# Antibody Fv variants against a PqqD family protein

Target, a PqqD family protein from Alphaproteobacteria: MIIATQIEDTAVISRKPTLIAADVADEAILLDVDSGYFFQLNKTAARIWNLVEEPSTLSDLYVQLEKVFAVDAATCRREAAEFVVQMRDRGLLVIDESA

Starting Fv: VH: QVQLVQSGAEVKKPGASVKVSCKAFGYNFNYSVVHWVRQAPGQGLEWVGWINPVVGWKNYAQKFQGRVTMTRDTSISTAYMELSRLRSDDTAVYYCARQRFGLNYFDIWGQGTMVTVSS VL: DIQMTQSPSSVSASVGDRVTIACRASESIGKNLNWYQQRPGKAPQLLIYAASNLASGVPSRFSGSGSGTDFTLTINSLQPEDFATYYCQQLGVLSSTFGGGTKLEIK

Computed backbone of the complex, before any changes:
């Protein structure tokens, strides 16, 4: 499966504001108080979620993720961008490219 | 097979308490929410509340605040609902129902537990 | 709390008939509306979710429509097994509300 990403490195990634969260080991459990949906984040998604507790550019997110993943930078960035897009599509993150 | 199995029928006097259990089989109990719904004889469905097993978050319908307590034991995949200070209009079948994470409906229901409150 | 009003409270119909059941929310709930079927002596079963999606195994004679405050369950060409009580549901974080139910009886 090929997933194309179109996110600019300067895009600002933030949490959807209606979500509340609890960390459970290296995972996270989320509740969207607007929709009533519950979500479980695996280890990788939970790490991205925790790194955007404050809004963060995609480039800054890459820097943080490259510190913890034992892969080359290109692979890390591609997979991180894919996770960010998937989390936005599930309604968990907001991607703001206007800045 | 995925199912929810509830404890047996209870007969109680006014003022007593009842604790109903709901045991989950065939799925990961921690990645779903357990709801409790009751139905008085000949009446409709009335939501009582929910509990999230892994974190213990819970919320109760206002009508039951102060009288209901929802708990769970994740080691045996079991949720509990305790209703105190029972009165005759608490007579009902009590159901547990599952809301899976990522979904906003109840896909699996327990068989129901009849609770009868009479003098 | 969001109030859910179902109508009619009962309907009498024959096998082969088309039946429509209405559900109204006291405020907009988008498409966050589910339908359940309950046969006598049984637990409810999911029929339709998100206003219009059939649950797994539900026959295509069932359909749901609506958004906002007004929702409809339609059963085309009633079968003997369709005589049951039907409930709409709004499921939220702070509360969940069921409609009062519509009992579908054989004529």
């Amino acid at each position: 499966m090929i997933i194309a990403t179109q996110i600019e490195d300067t895009a600002v990634i933030s949490r959807k504001p209606t979500l509340i969260a609890a960390d459970v080991a290296d995972e996270a459990i989320l509740l969207d108080v607007d929709s009533g949906y519950f979500f479980q984040l695996n280890k990788t998604a939970a790490r991205i979620w925790n790194l955007v507790e404050e809004p963060s550019t995609l480039s800054d997110l890459y820097v943080q993720l490259e510190k913890v993943f034992a892969v080359d930078a290109a692979t890390c960035r591609r997979e991180a961008a894919e996770f960010v897009v998937q989390m936005r599509d599930r309604g968990l993150l907001v991607i703001d490219e206007s800045a | 097979q995925v199912q929810l199995v509830q404890s047996g029928a209870e007969v109680k006097k006014p003022g007593a308490s009842v604790k109903v259990s709901c045991k989950a089989f065939g799925y990961n109990f921690n990645y779903s929410v357990v709801h409790w719904v009751r139905q008085a004889p000949g009446q409709g469905l009335e939501w009582v509340g929910w509990i999230n097993p892994v974190v213990g978050w819970k919320n109760y319908a206002q009508k039951f605040q102060g009288r209901v307590t929802m708990t769970r034991d994740t080691s045996i995949s079991t949720a509990y609902m305790e209703l105190s200070r029972l009165r005759s209009d608490d007579t009902a079948v009590y159901y547990c129902a599952r809301q899976r994470f990522g979904l906003n409906y109840f896909d699996i229901w327990g068989q129901g537990t009849m609770v009868t409150v009479s003098s | 709390d969001i109030q859910m009003t179902q109508s009619p409270s009962s309907v009498s119909a024959s096998v082969g008939d088309r039946v429509t059941i209405a559900c109204r929310a006291s405020e907009s709930i988008g498409k966050n509306l589910n339908w359940y079927q309950q046969r006598p002596g049984k637990a409810p079963q999911l029929l339709i979710y998100a206003a219009s999606n059939l649950a797994s195994g539900v026959p295509s004679r069932f359909s749901g429509s609506g958004s906002g405050t007004d929702f409809t369950l339609t059963i085309n060409s009633l079968q003997p097994e369709d005589f049951a009580t039907y409930y709409c549901q709004q499921l939220g974080v702070l509360s969940s509300t069921f409609g009062g139910g519509t009992k579908l009886e054989i004529k």

The site lies mostly on β-strands of the target. I20, A21, A22, V24, I29, L31 and F38 form a largely hydrophobic surface, with Y37, F39, Q40 and the loop residues V33 and S35 nearby. The starting Fv meets it with all three heavy-chain CDRs and CDR-L3.

Binder residues are marked HC (heavy chain) or LC (light chain), and numbering is sequential along each chain. All structures and all effects of sequence changes are inferred from computer predictions, not measured.

## 1. HC W57->F, G102->M and N104->L

Introducing HC W57->F, G102->M and N104->L is predicted to lower binding. In the starting design, HC W57 in CDR-H2 covers target I20, A21, A22, I29 and L31. In CDR-H3, HC G102 makes a backbone-to-backbone hydrogen bond with target F38, and HC N104 bonds to the backbone of target S35 while resting on Y37.

The variant cannot be placed reliably on the target, so its contacts are unknown and no single replacement can be blamed. The starting design stays.

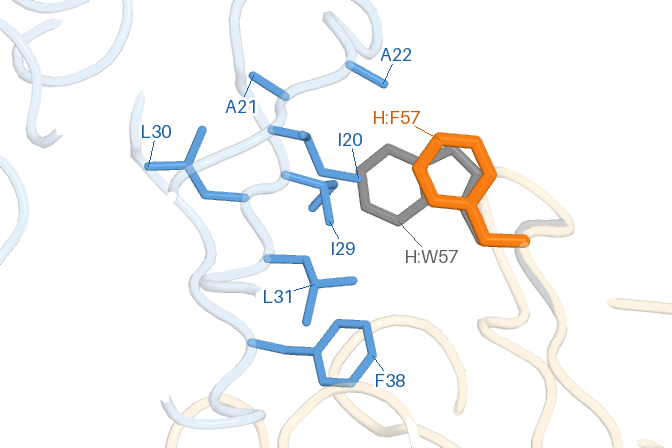
HC W57->F laid onto the earlier pose near target I20, A21, A22, I29 and L31, with the old side chain gray, the new one orange and the target blue. Here and below, any dashes link polar atoms that lie close in one sampled model; only those that persist from model to model count as bonds in the text.

## 2. HC N52->L

HC N52->L, compared with the starting design, produces tighter predicted binding. This CDR-H2 position lies against target F38 before and after. Leucine is close to asparagine in size but nonpolar, which probably suits the phenyl ring better. The gain comes even though HC Y31 loses a hydrogen bond to target E27 and HC W57 loses contact with target I29. HC L52 is carried forward.

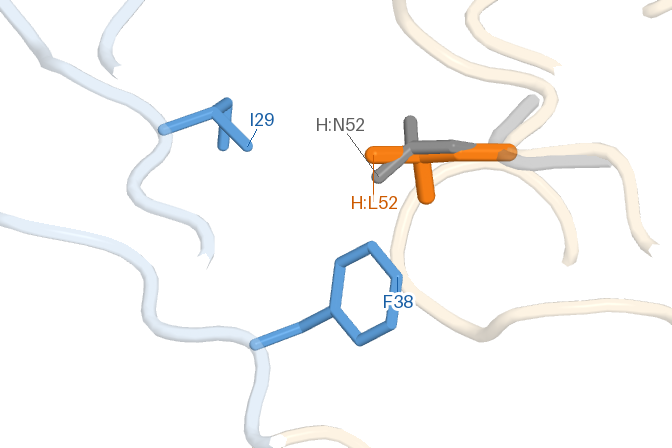
HC N52->L beside target I29 and F38.

## 3. HC R100->Q, L103->V and N104->I

For HC R100->Q, L103->V and N104->I, all in CDR-H3, the computed verdict is beneficial. HC position 100 has no stable target contact in either form, and HC position 103 only grazes target Y37. HC I104 gives up the asparagine's hydrogen bond to the target S35 backbone but stays against Y37.

A hydrophobic neighbour may suit that ring, although the loss of a positive charge or a change in loop shape could also contribute. All three replacements are kept.

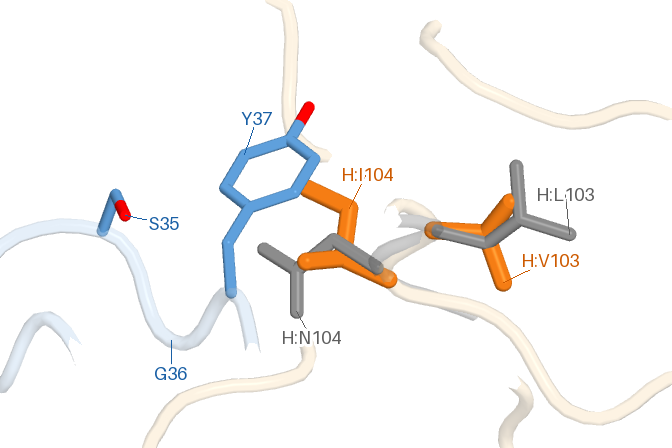
HC N104->I and L103->V with target S35, G36 and Y37.

## 4. HC L52->E

Predicted affinity after HC L52->E stands below that of the best design so far. Glutamate still lies against target F38, where shielding its charge from water is probably costly. HC Q99 also loses contact with that ring. HC Y31 regains its hydrogen bond to target E27 and HC V55 picks up target A22 and I29, but these do not appear to compensate. HC L52 stays.

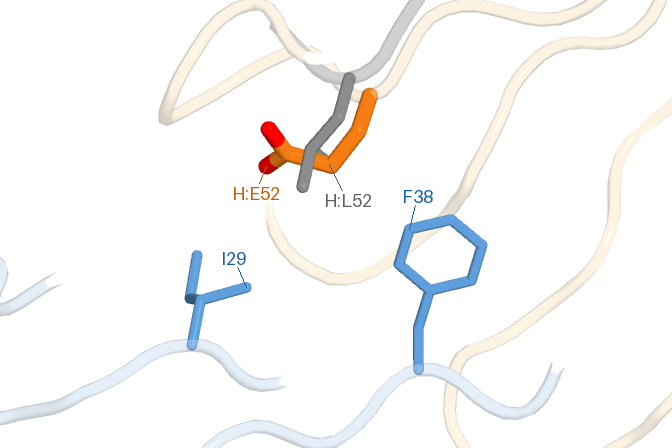
HC L52->E beside target I29 and F38.

## 5. HC W57->V

The call for HC W57->V is that predicted binding is sharply down. In the best design so far, the tryptophan spans target I20, A21, A22, L31 and, once again, I29. Valine makes no lasting contact, and nearby HC V54 loses target I29 as well. Hydrophobicity alone seems insufficient here: the patch apparently needs the reach and breadth of a large ring. HC W57 is retained.

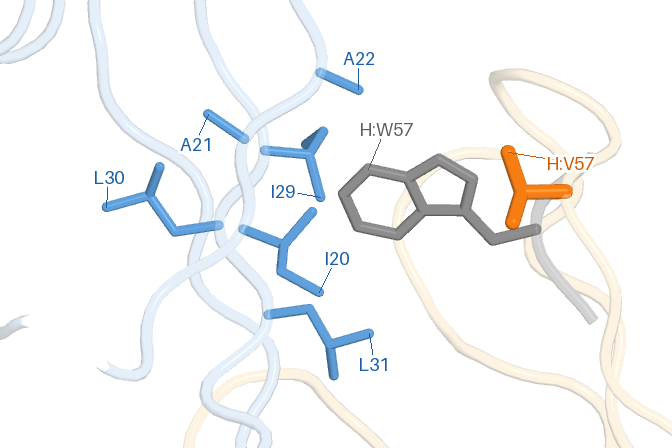
HC W57->V with target I20, A21, A22, I29, L30 and L31.

## 6. HC Q99->L, F101->D and V103->I

Introducing HC Q99->L, F101->D and V103->I is expected to lower binding greatly. Beforehand, HC Q99 hydrogen-bonds to the target G36 backbone and touches F38, HC F101 sits against target I29, F38, F39 and Q40, and HC V103 grazes target Y37.

No dependable pose emerges for the variant. Leucine cannot make the side-chain hydrogen bond, and aspartate brings charge to a mostly nonpolar patch. Either could hurt, but their effects are not separated. None of the three is kept.

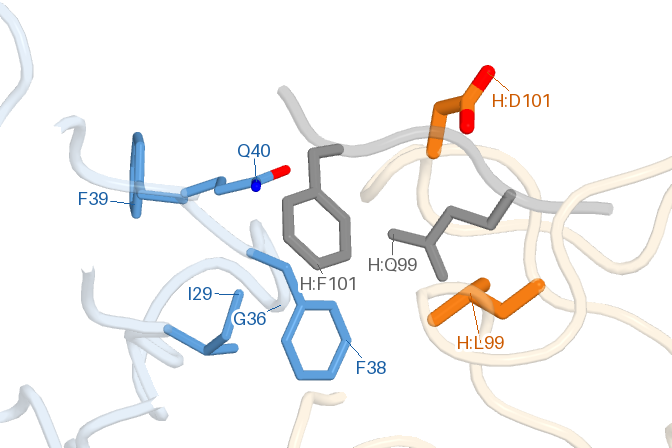
HC F101->D and Q99->L with target I29, G36, F38, F39 and Q40.

## 7. HC Y31->R

HC Y31->R in CDR-H1, compared with the best design so far, produces looser modelled binding. Tyrosine rests on target I29 and Q40. Arginine keeps the Q40 contact and adds a hydrogen bond to it, but no longer touches target I29, and neither does HC V54. The new polar bond is probably worth less than the lost hydrophobic packing. HC Y31 stays.

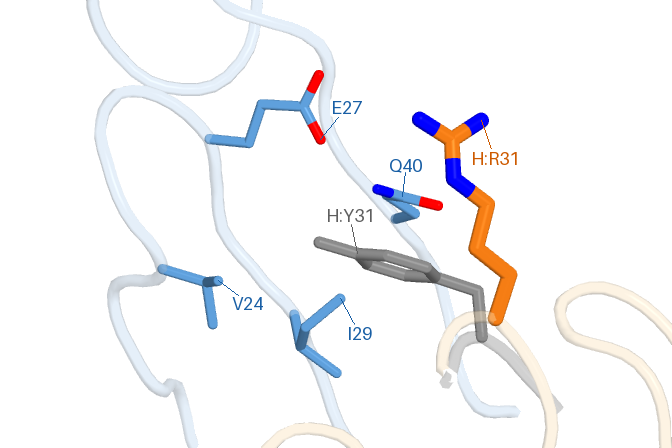
HC Y31->R with target V24, E27, I29 and Q40.

## 8. LC L94->Y

The predicted verdict on LC L94->Y is beneficial. Leucine at this CDR-L3 position has no consistent contact with the target, whereas tyrosine reaches target V33, a loop residue already touched by LC V93. The longer aromatic side chain plausibly extends the packed surface at this edge of the site. LC Y94 is carried forward.

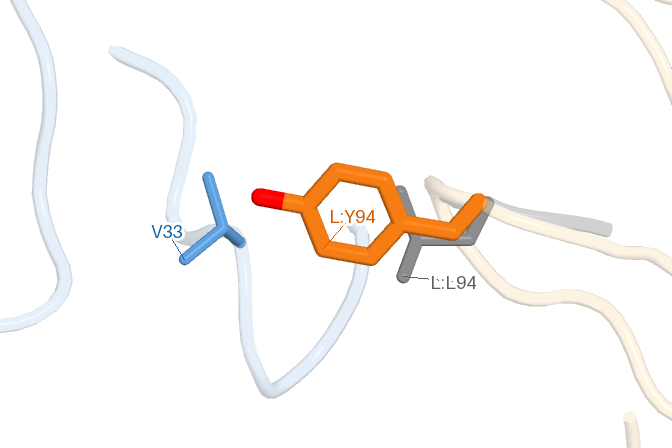
LC L94->Y beside target V33.

## 9. HC V103->P, HC I104->N and LC Y94->L

Computed affinity after HC V103->P, HC I104->N and LC Y94->L stands far below that of the best design so far. HC N104 recovers its hydrogen bond to the target S35 backbone and keeps Y37, but lacks the isoleucine's contact with G36. LC L94 lets go of target V33, and HC P103 loses the faint contact with target Y37.

Undoing the gain of variant 8 likely explains part of the drop, and proline may also distort CDR-H3. The set is discarded.

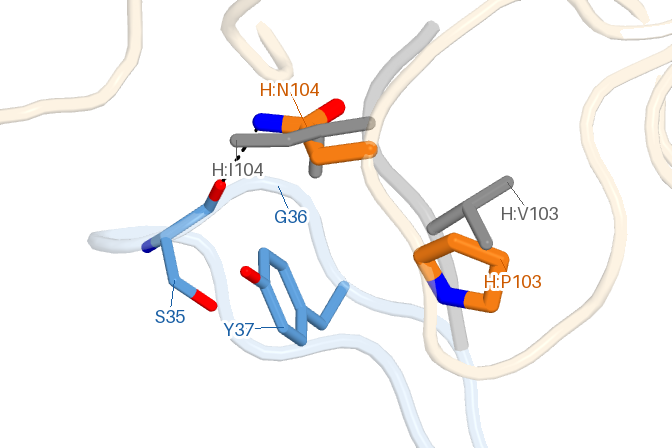
HC I104->N and V103->P with target S35, G36 and Y37.

## 10. HC L52->H, V54->L and F101->E

For HC L52->H, V54->L and F101->E, the call is that modelled binding is down. HC H52 touches target I29 as well as F38, and HC L54 keeps the valine's contacts with target V24 and I29. HC E101 stays on target F39, hydrogen-bonds to the Q40 backbone and forms a salt bridge with R90, but loses the phenylalanine's packing against I29, F38 and Q40.

Elsewhere, HC V55 gains target A22 and I29, and HC W57 gains target F38. The missing phenyl ring may outweigh all these additions, though the other two replacements could share the blame. None is kept.

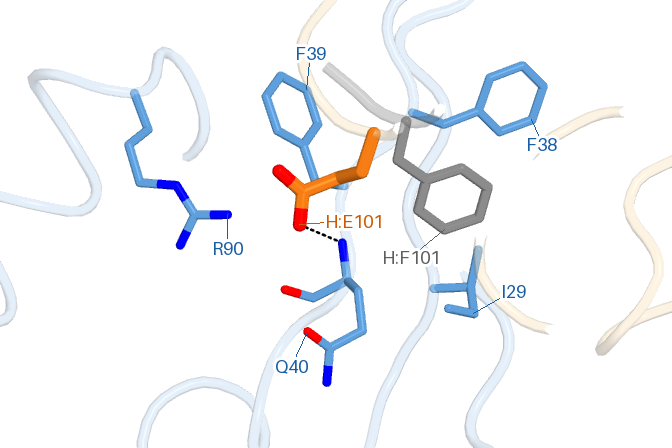
HC F101->E with target I29, F38, F39, Q40 and R90.

## 11. LC K31->N

Introducing LC K31->N is predicted to leave binding about intact. Neither residue at this CDR-L1 position holds a contact with the target, which probably explains why removing the positive charge matters little. LC K31 stays.

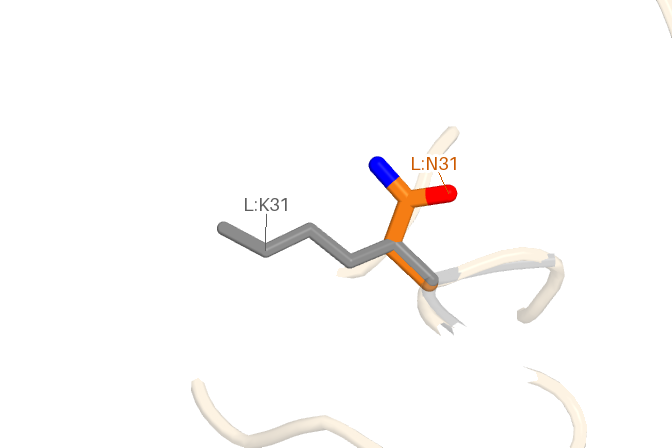
LC K31->N, with no target residue close enough to draw.

## 12. LC A55->Q

LC A55->Q, compared with the best design so far, produces roughly equivalent predicted binding. This CDR-L2 position lies away from the target, and the longer, polar glutamine finds no partner there either. LC A55 is retained.

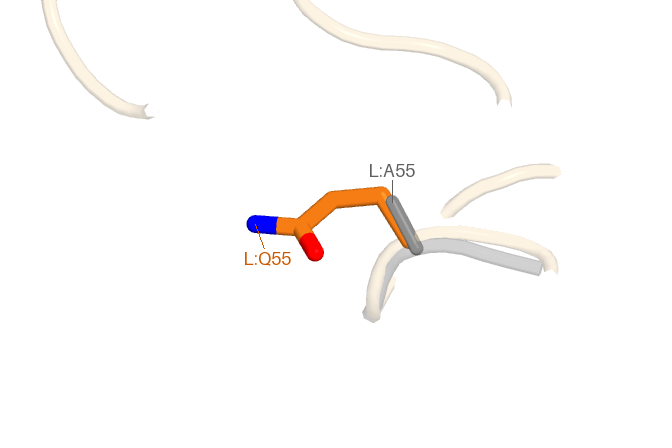
LC A55->Q, with no target residue within drawing range.

## 13. HC F106->L

The computed verdict on HC F106->L is essentially inconsequential. Although the position belongs to CDR-H3, neither side chain engages the target steadily, and a smaller hydrophobic residue seems to be tolerated. HC F106 stays.

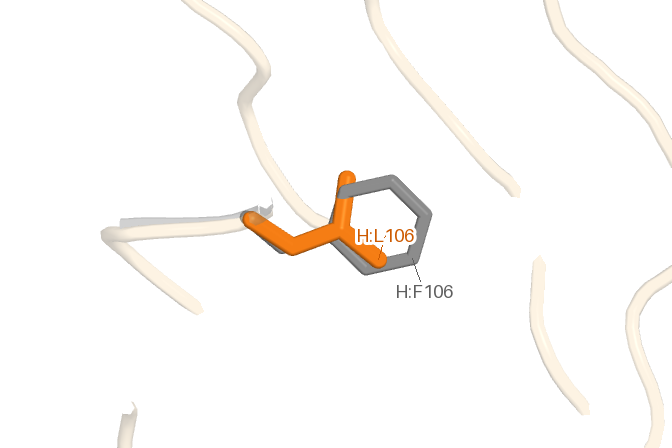
HC F106->L, with no target residue near enough to show.

## 14. HC V103->I

Expected affinity after HC V103->I stands about level with that of the best design so far. Both side chains only brush target Y37, so the extra carbon adds little. This suggests that the large loss in variant 6 comes from its replacements at HC positions 99 and 101, singly or together. HC V103 is retained.

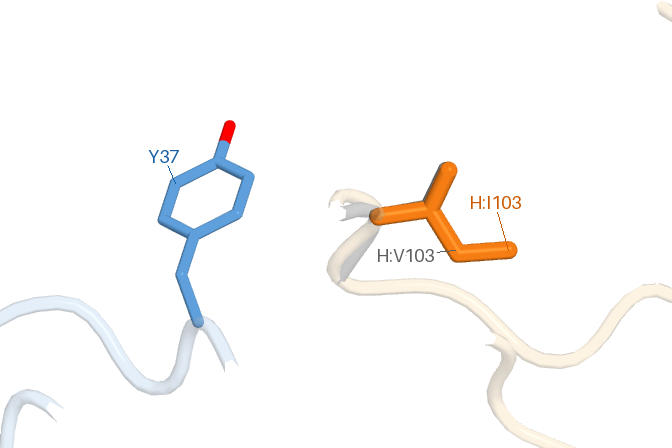
HC V103->I beside target Y37.

## 15. HC F101->Q

The call for HC F101->Q is that predicted binding is down. Glutamine trades the ring's packing against target I29, F38, F39 and Q40 for a hydrogen bond to the Q40 backbone. New contacts from HC L52 and HC V55 to target I29, and from LC V93 to target G36, do not make up the difference.

Since even an uncharged polar residue does worse, the ring's packing probably matters in itself, a reading that also fits variants 6 and 10. HC F101 stays.

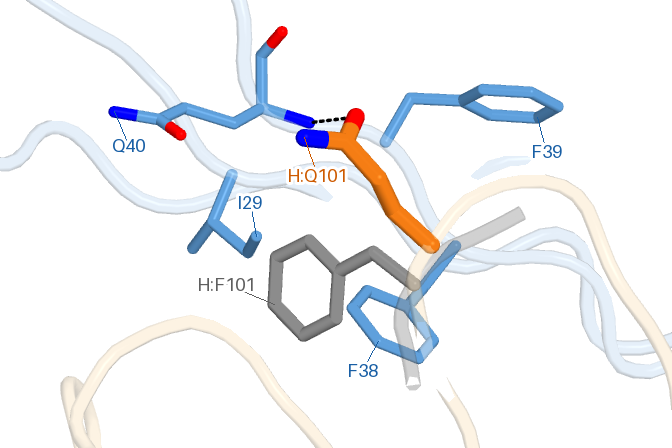
HC F101->Q with target I29, F38, F39 and Q40.

## 16. HC Y31->L, V54->K and V103->A

Introducing HC Y31->L, V54->K and V103->A is predicted to lower binding. HC L31 keeps target Q40 but loses I29. HC K54 still lies against target V24 and I29, now bringing a charge near these nonpolar residues. HC A103 skims target Y37 as valine does, while HC I104 loses target G36.

The lost I29 contact echoes variant 7, but the cause cannot be assigned to one replacement. None is carried forward.

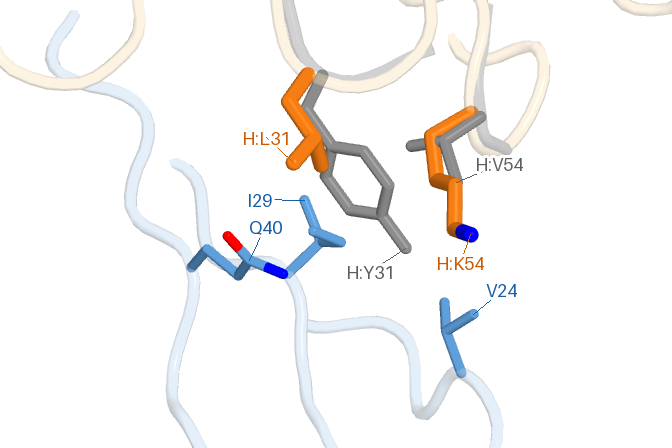
HC Y31->L and V54->K with target V24, I29 and Q40.

## 17. HC I104->W

HC I104->W, compared with the best design so far, produces much looser predicted binding. Isoleucine fits against target G36 and Y37, whereas the tryptophan variant has no trustworthy placement, so its contacts cannot explain the result. The indole may simply be too bulky this close to the target backbone. HC I104 stays.

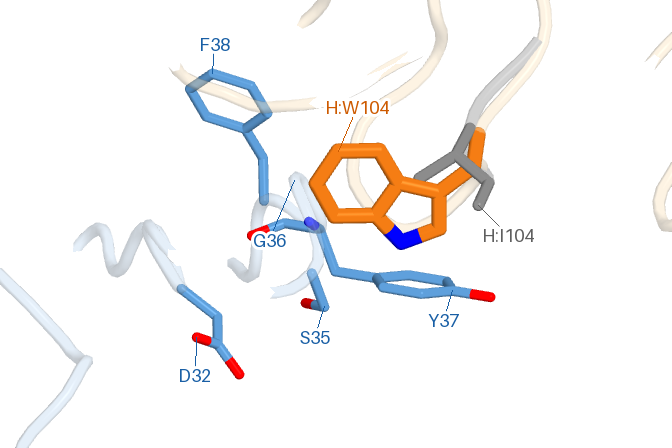
HC I104->W laid onto the earlier pose, with target D32, S35, G36, Y37 and F38.

## The resulting design

The best design overall is variant 8, which carries HC N52->L, R100->Q, L103->V and N104->I together with LC L94->Y. It is predicted to bind far better than the starting Fv, and its interface is modelled with moderate confidence.

Final Fv: VH: QVQLVQSGAEVKKPGASVKVSCKAFGYNFNYSVVHWVRQAPGQGLEWVGWILPVVGWKNYAQKFQGRVTMTRDTSISTAYMELSRLRSDDTAVYYCARQQFGVIYFDIWGQGTMVTVSS VL: DIQMTQSPSSVSASVGDRVTIACRASESIGKNLNWYQQRPGKAPQLLIYAASNLASGVPSRFSGSGSGTDFTLTINSLQPEDFATYYCQQLGVYSSTFGGGTKLEIK

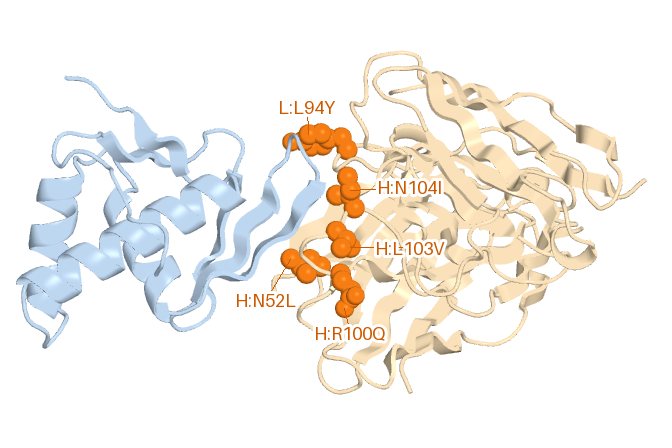
The whole final complex, with the target pale blue, the binder pale orange and the side chains that differ from the start as orange spheres.

## What this target wants from a binder

The predictions favor broad nonpolar coverage of the strands around target I29, L31 and F38. Aromatic residues carry much of it: HC W57 over target I20 to A22, HC F101 against target I29 and F38 to Q40, and HC Y31 across target I29 and Q40. Leucine is preferred to asparagine or glutamate at HC position 52, beside target F38, and tyrosine at LC position 94 extends the interface at target V33.

The favored design also has a small hydrophobic residue at HC position 54, a medium-sized one at HC position 104, and hydrogen bonds from HC Q99 and G102 to the target backbone, though the evidence for these comes mostly from combined replacements. HC V33, HC W50 and LC V93 add packing but are untested.

The predictions argue against shrinking HC W57 to a small side chain, putting tryptophan at HC position 104, and trading hydrophobic packing for charge or hydrogen bonds at HC positions 31, 52 and 101. The single replacements at LC positions 31 and 55 and HC positions 103 and 106, which have little or no target contact, leave predicted binding about the same.